# A nanobody against the Crassostrea IMPACT homolog

The target is the protein IMPACT homolog from Crassostrea, possibly a single domain of it: MYITGKSVEDNGNRFIGHATTAISYKQIRKSIVEVMRKEGVPSATHNVYAFRFQGQDGTIHEGSDDDGEYGAGRHLLKSLTDHEINNVLVIVSRWFSGNKLGPRRFTHISEVGLSAAKKLANNGLRKCIVLIPQ

The starting binder is a 121-residue nanobody (VHH): QVQLQESGGGLEQPGGSLRLSCATSGVIDGLKGVGWYRQAPGKQRELVATFSSDGITNYADFVEGRFTISRDNAKNTVYLQMNGLRPEDTAVYYCHAEEAFPGSTPTYYYWGQGTQVTVSS

The predicted pose of the binder on its target:
């Protein structure tokens, strides 16, 4: 269901990305709920996410959530867009150490988010809906 | 889910004007923001103008006062008045909207299909 990419640690801060195939708003909503039930994820300080999929009408549908990490959701979405990655929901979990990273946090968020998304694509996963939580 | 439909693109001469329209299927006043982006062949999509729910407008530097974004809440329509057109303004112009709900995650970003603007010398 979810593909987990690389993790990054910087001055005690931890970042890790998860990705899943998603092609509808229904899948997005269900996948977000499901990932929040994944062990470790609810304990993250921030669970930033972005999605991008092409609907049946041919148009692109996008969304993001900073989850308290100001600007991170839009940054993650831009990373997906710049790499032409579609039909995906990407979630980046961050555990804040107490040591601020400034702009460097965005580099980590992009890196771990793209790692998961690219790993998902390289697994040869089908375009079919893999799982619908219900 | 908000649907966006652009119109008003076309062919124009340098120095000419066009008015782009974007009809929205949702209540435009309830959106977090609306705006226009453009994409020329071989280039990345770039911001042209935004109109936030606060009534604040923002323009890319290349606009140089030539374009004006506006909205008509009664018609649920966003406009881009384009004056002083230049060949470098040639691109597909996309309407964009952001929607956020209290207690709802994530923020949703909506795009239209685009309308072609061509400025030929």
């Amino acid at each position: 269901m979810y593909i987990t990419g690389k993790s990054v640690e910087d001055n005690g801060n931890r970042f890790i990305g998860h990705a899943t195939t998603a092609i509808s708003y229904k899948q997005i909503r269900k996948s977000i709920v499901e990932v929040m039930r994944k062990e470790g994820v609810p304990s993250a300080t921030h669970n930033v996410y972005a999605f991008r999929f092409q609907g049946q009408d041919g148009t692109i549908h996008e969304g993001s959530d900073d989850d308290g990490e100001y600007g991170a959701g839009r940054h993650l979405l831009k990373s997906l867009t710049d790499h032409e990655i579609n039909n995906v929901l990407v979630i980046v979990s961050r555990w804040f150490s107490g040591n601020k990273l400034g702009p460097r946090r965005f580099t980590h968020i992009s890196e771990v988010g793209l790692s998961a998304a690219k790993k998902l694509a390289n697994n040869g996963l089908r375009k079919c809906i893999v799982l619908i939580p219900q | 889910q908000v649907q966006l439909q652009e119109s008003g693109g076309g062919l124009e001469q340098p120095g000419g004007s066009l008015r782009l329209s974007c009809a929205t299927s949702g209540v435009i006043d309830g959106l977090k923001g609306v705006g226009w982006y453009r994409q020329a062949p071989g280039k990345q999509r770039e911001l042209v103008a935004t109109f936030s729910s606060d009534g604040i407008t923002n323009y890319a530097d290349f606009v140089e006062g030539r374009f004006t974004i506006s909205r008509d809440n009664a018609k649920n329509t966003v406009y881009l008045q384009m004056n002083g057109l230049r060949p470098e303004d040639t691109a597909v112009y996309y309407c964009h909207a952001e929607e956020a709900f209290p207690g709802s995650t994530p923020t949703y970003y909506y795009w239209g299909q685009g309308t072609q603007v061509t400025v030929s010398s």

The site centers on target strand residues Y49, F51, Q54 and G58 through D65, together with D57 in a loop and Y25, R74 and L77 in helices. Numbering runs sequentially along each chain and follows no antibody scheme.

Every structure and outcome here is a computed prediction, and none comes from an experiment. Each candidate is built from the running best and compared with it. That role first falls to the starting design, which has no reliable pose on the target.

## The CDR3 loop

The first candidate makes the swap T105W in the binder's CDR3, where no contacts can yet be assigned to the threonine. The swap is predicted to be harmless but brings no gain, and it is not kept. The pose remains uncertain, so a large aromatic side chain here does not seem enough to anchor the loop.

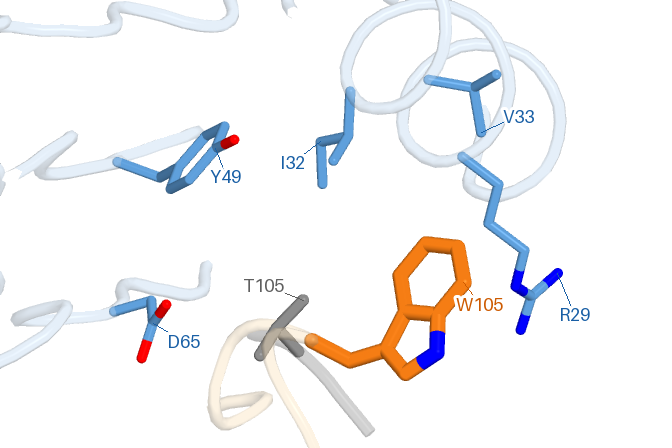
T105W is shown near target R29, I32, V33, Y49 and D65, with the old side chain gray, the new one orange and target residues blue. Only one of the repeated predictions is pictured each time, with dashes for its possible hydrogen bonds; the text counts only contacts that most of the models share.

T107K puts a long, positively charged side chain in place of another CDR3 threonine with no known partner. This is predicted to be harmful, and the starting design stays. Neither version docks convincingly, so there are no contacts to explain the difference.

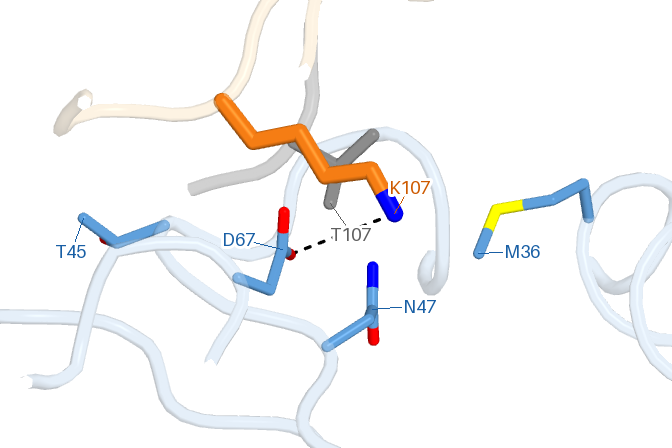
T107K is shown with target M36, T45, N47 and D67, with the old binder laid onto the new pose.

E99Q turns a CDR3 glutamate, also without assignable contacts, into its neutral amide. The swap is predicted to be helpful, and this candidate becomes the running best. The binder now has a defined pose, although Q99 itself has no lasting contact with the target. The effect is probably indirect: losing the charge may change the loop's preferred shape or ease its approach to a site containing the acidic D57, E62 and D65.

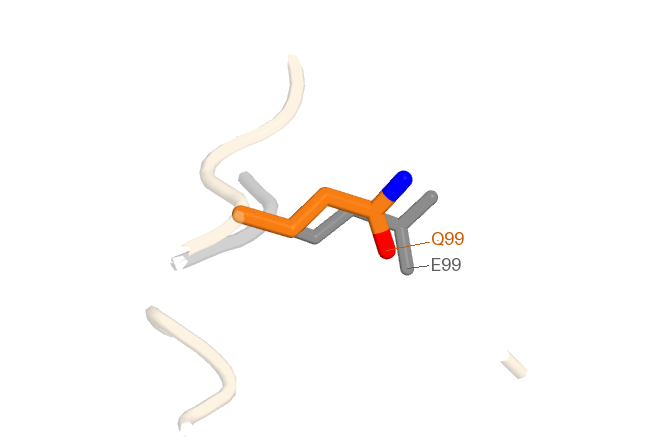
E99Q is shown alone, with no target residue close enough to be drawn.

## CDR3 along the target strand

Y109E replaces a well-connected binder tyrosine. Y109 shares a backbone hydrogen bond with target E62, makes a hydrogen bond to S64, and lies against E62, G63, S64, R74 and L77. The swap is predicted to be very harmful, and the pose becomes unreliable. Glutamate might in principle pair with R74, but it gives up the ring's broad surface and brings a negative charge toward E62.

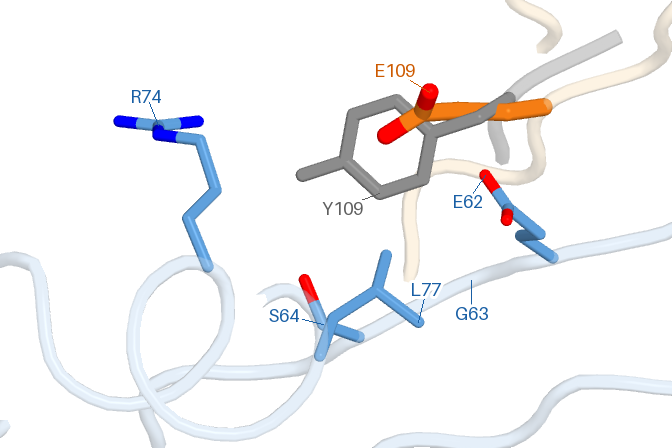
Y109E is shown with target E62, G63, S64, R74 and L77.

The next candidate pairs T107S with Y110F. Binder T107 is hydrogen bonded backbone to backbone with target S64, while Y110 only grazes target Y25. Together the swaps are predicted to be strongly harmful, leaving no dependable pose. Serine favors an extended strand less than threonine does, and phenylalanine lacks tyrosine's hydroxyl, but either loss could be responsible.

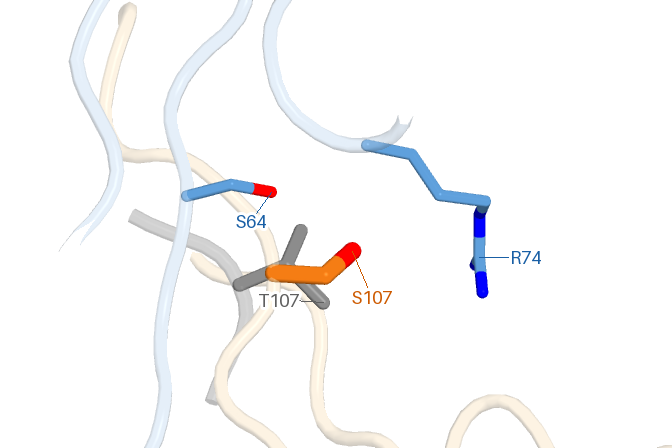
T107S is shown with target S64 and R74, with the variant laid onto the earlier design's pose.

T105K and Y108F come together. Binder T105 makes only glancing contact with target D65, and Y108 rests against target Y25 and F51. This pair is also predicted to be very harmful, and the binder loses its defined placement. A lysine near an aspartate and a phenylalanine among aromatics both look reasonable chemically, so the old contacts offer little explanation, and neither swap can be singled out.

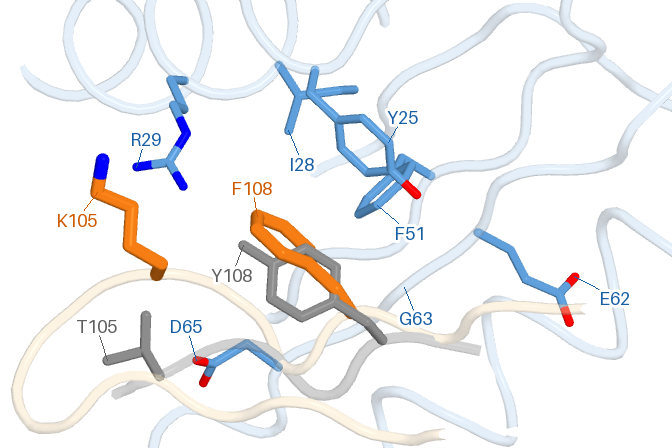
Y108F and T105K are shown with target Y25, I28, R29, F51, E62, G63 and D65.

Y108W with Y109D changes two adjacent binder tyrosines, the first touching target Y25 and F51, the second spanning the E62 to S64 stretch, R74 and L77. The combination is predicted to be severely harmful, with no trustworthy pose. Aspartate plausibly shares the drawbacks of glutamate at 109, which leaves open whether tryptophan could fit at 108.

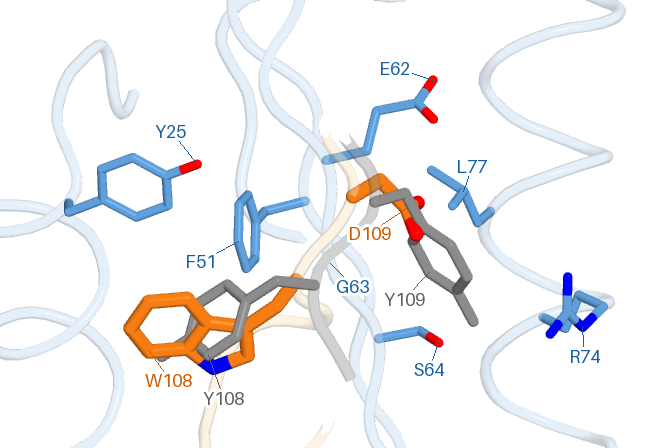
Y109D and Y108W are shown with target Y25, F51, E62, G63, S64, R74 and L77, with the variant laid onto the earlier design's pose.

Y109F removes only the hydroxyl from the tyrosine that packs against target E62, G63, S64, R74 and L77 and hydrogen bonds to S64. Small as it is, the swap is predicted to be very harmful. The pose is again uncertain, so the ring alone appears insufficient. The hydroxyl may contribute through hydrogen bonding or by suiting the partly polar surroundings.

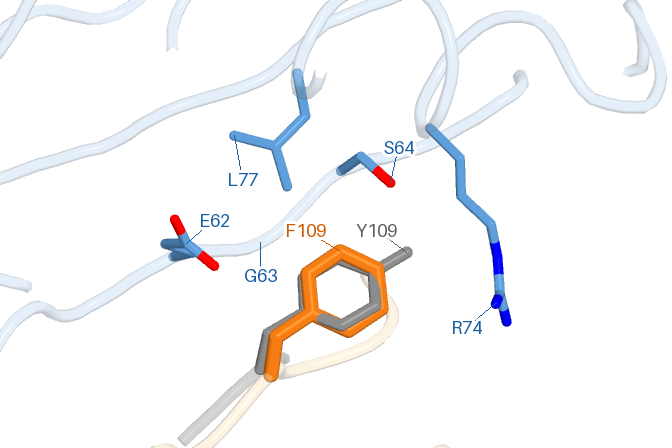
Y109F is shown with target E62, G63, S64, R74 and L77.

A100S is combined with T107K, now on a binder that carries Q99. A100 has no persistent target contact, and T107 has its backbone bond to target S64. The pair is predicted to be very helpful, and both swaps enter the running best.

S100 still has no regular partner, and K107 keeps the same backbone bond. The differences appear elsewhere. Binder Q3 now packs against target D57, L4 forms a backbone hydrogen bond to T59, and P106 meets D65. Binder K32 no longer sits close to the like charge of target R74. Two hydrogen bonds disappear, from binder Q1 to target Y25 and from binder Y109 to target S64, so that particular tyrosine bond is evidently dispensable in this pose.

The binder seems to settle more favorably as a whole, though the credit cannot be divided between the swaps. T107K alone was predicted to be harmful in the starting design, which suggests that its effect depends on the surrounding sequence.

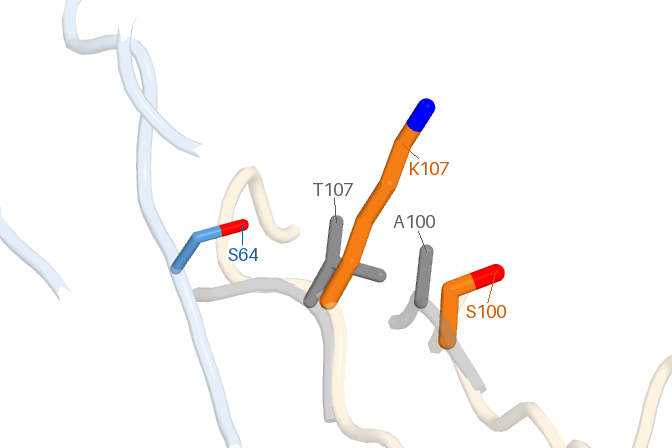
T107K and A100S are shown with target S64.

## The CDR3 tyrosines and their surroundings

Y110S shrinks a binder tyrosine that, in the running best, lies against target T59 and H61. The swap is predicted to be strongly harmful. Serine makes hydrogen bonds to target Y25 and H61, and binder Q1 gains contacts with target S24, F53 and H61. However, binder T105 loses its hydrogen bond to D65, K107 its backbone bond to S64, and Y109 its packing against E62. The likely lesson is that new polar contacts do not compensate when the loop loosens along the strand.

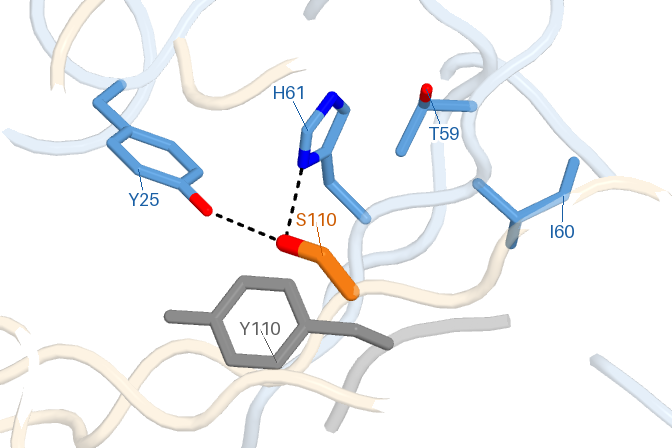
Y110S is shown with target Y25, T59, I60 and H61.

Another candidate carries K107L and Y108F. Binder K107 pairs with target S64 through the backbone, and Y108 touches target Y25 and F51. The two swaps are predicted to be very harmful, even though L107 and F108 retain those same contacts. The cost may lie in the lost charge or the lost hydroxyl, but the contacts do not reveal which. Both candidates containing Y108F fare poorly, and both include a second swap.

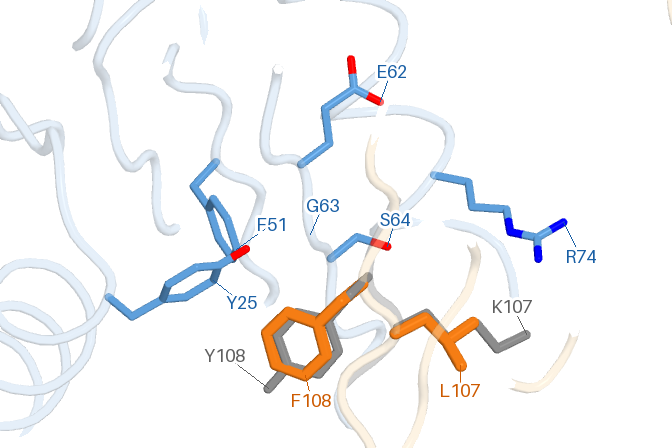
Y108F and K107L are shown with target Y25, F51, E62, G63, S64 and R74.

E98D shortens by one carbon a binder glutamate that just brushes target R74. The predicted effect is very harmful, and no reliable pose remains. Such a faint contact hardly explains so large a loss. Since the charge is unchanged, the glutamate's reach or its influence on the shape of CDR3 may be what matters.

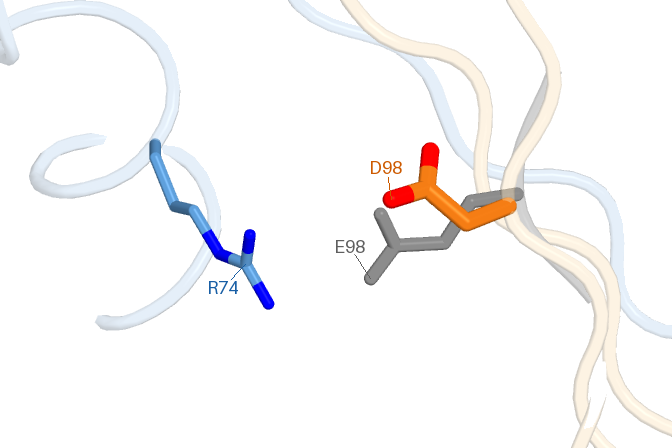
E98D is shown with target R74, with the variant laid onto the earlier design's pose.

Y109L places a branched aliphatic side chain where the binder's tyrosine packs against target E62, G63, R74 and L77, with its backbone bonded to E62. Leucine is predicted to be highly harmful here, and the binder no longer docks convincingly. It could complement L77, but it probably cannot replace a flat, polar-tipped ring among the other three residues.

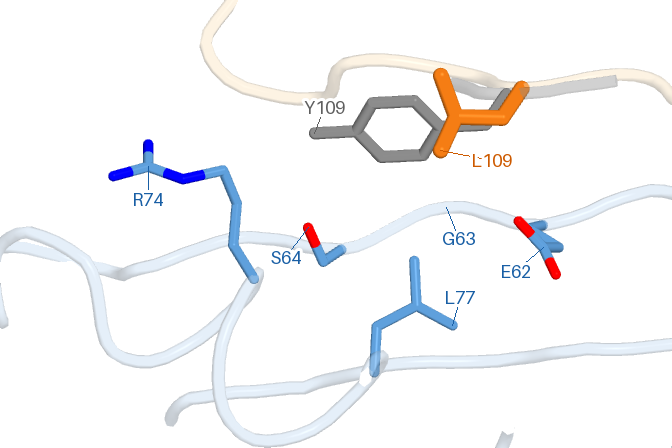
Y109L is shown with target E62, G63, S64, R74 and L77.

Y109G and Y110W remove the side chain that touches target E62, G63, R74 and L77 while enlarging the one on T59 and H61. This candidate's swaps are predicted to be very harmful, with the pose left unresolved. Glycine sacrifices the packing and makes the backbone more flexible. That may be enough to account for the result, so little can be concluded about tryptophan at 110.

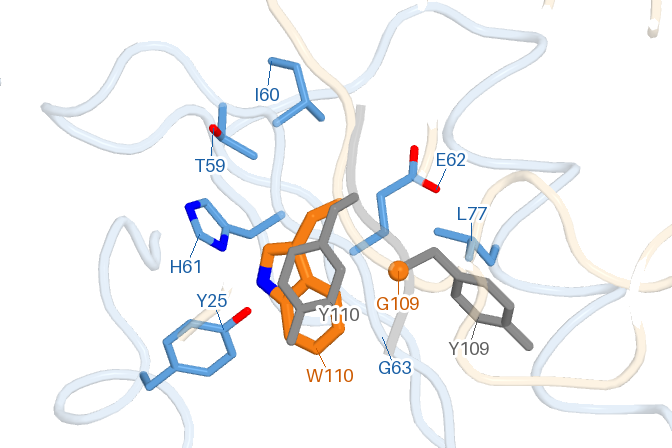
Y109G and Y110W are shown with target Y25, T59, I60, H61, E62, G63 and L77, with the variant laid onto the earlier design's pose.

Y110T tries a small, strand-favoring residue in place of the binder ring lying on target T59 and H61. It is predicted to be strongly harmful, and the pose cannot be trusted. Like serine, threonine has a hydroxyl but little surface, which suggests that this position needs the tyrosine's size.

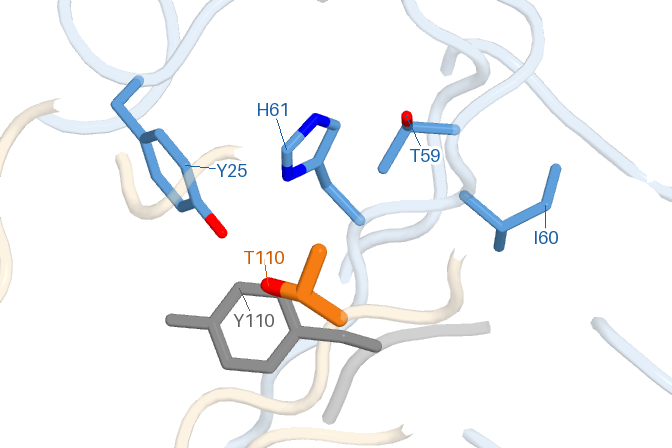
Y110T is shown with target Y25, T59, I60 and H61.

Y109H offers a smaller, polar aromatic ring for the binder tyrosine's contacts with target E62, G63, R74 and L77. The swap is predicted to be very harmful. H109 keeps the backbone bond to E62, but the packing is gone and the pose shifts. Taken with the other swaps at 109, this suggests that the site needs both the full ring and its hydroxyl.

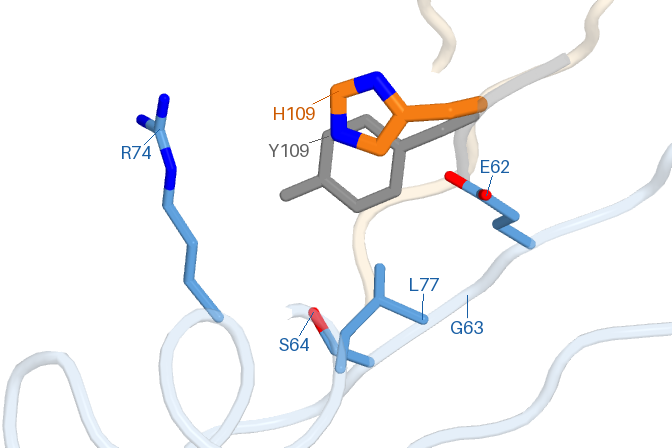
Y109H is shown with target E62, G63, S64, R74 and L77.

## Binder position 106 and target D65

P106I replaces the binder proline that rests against target D65. The swap is predicted to be harmless, with no clear advantage, so the running best stands. I106 keeps the contact with D65, while binder Y110 loses its packing on target T59. Proline's rigid ring does not seem to be required here.

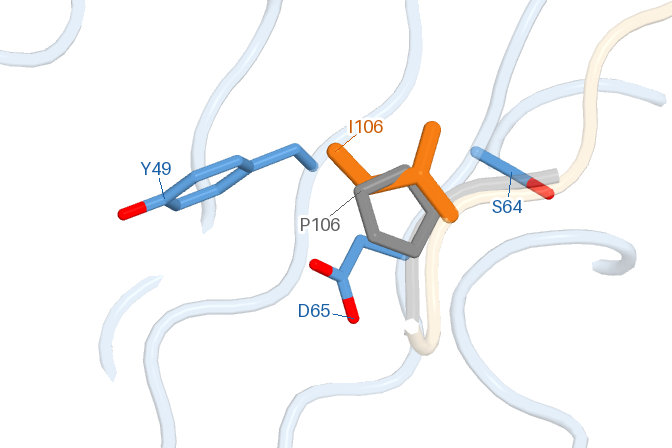
P106I is shown with target Y49, S64 and D65.

P106V puts valine in place of the same proline beside target D65. This is predicted to be helpful, and the candidate becomes the running best. V106 also packs against D65, so the contacts alone do not explain the gain. Valine and isoleucine both suit an extended backbone, and the smaller valine may provide that without disturbing the rest of the loop.

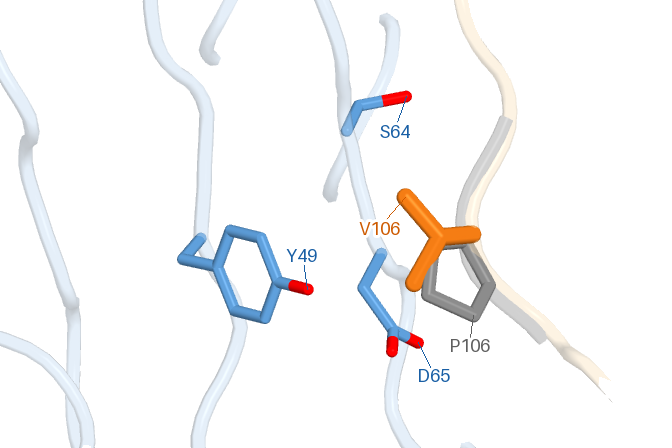
P106V is shown with target Y49, S64 and D65.

## The whole interface

The best design overall carries E99Q, A100S, P106V and T107K: QVQLQESGGGLEQPGGSLRLSCATSGVIDGLKGVGWYRQAPGKQRELVATFSSDGITNYADFVEGRFTISRDNAKNTVYLQMNGLRPEDTAVYYCHAEQSFPGSTVKYYYWGQGTQVTVSS

It has a confidently modelled interface and is predicted to bind far better than the starting design.

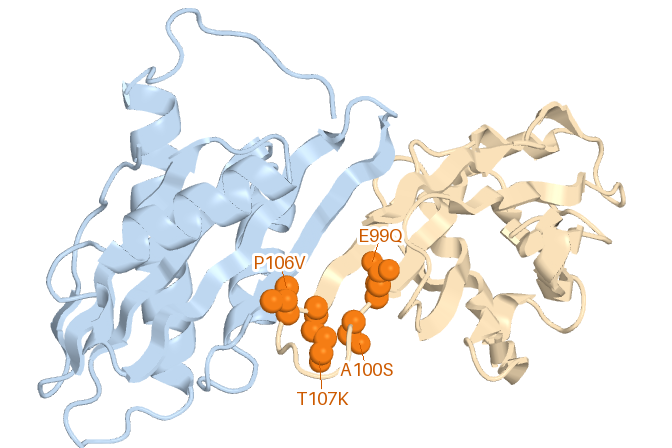
The whole final complex is shown with the target pale blue, the binder pale orange and the side chains that differ from the start as orange spheres.

The predictions favor a binder that runs alongside the target's strand, with backbone hydrogen bonds from binder K107 to S64, Y109 to E62 and W111 to I60. W111 also packs against I60 and E62 and makes a further hydrogen bond to E62. Other framework residues extend the interface: Q1 touches target Y25, Q3 touches D57, L4 hydrogen bonds to T59, and Q113 touches G58.

Three binder tyrosines supply much of the packing. Y109, against target E62, R74 and L77, is the clearest requirement, as acidic, aliphatic and other aromatic replacements all fare much worse. Y110, on T59 and H61, appears to need a large ring, so serine and threonine are best avoided. Y108, on Y25 and F51, is safest left as tyrosine, although it is never changed alone.

Near target D65, the predictions favor a hydrogen-bonding threonine at binder position 105 and a compact, branched valine at 106. They also favor the full-length glutamate at 98, neutral glutamine at 99, and S100 with K107 as a pair. Above all, they disfavor swaps that trim the tyrosines or loosen the backbone pairing, even when new hydrogen bonds appear elsewhere.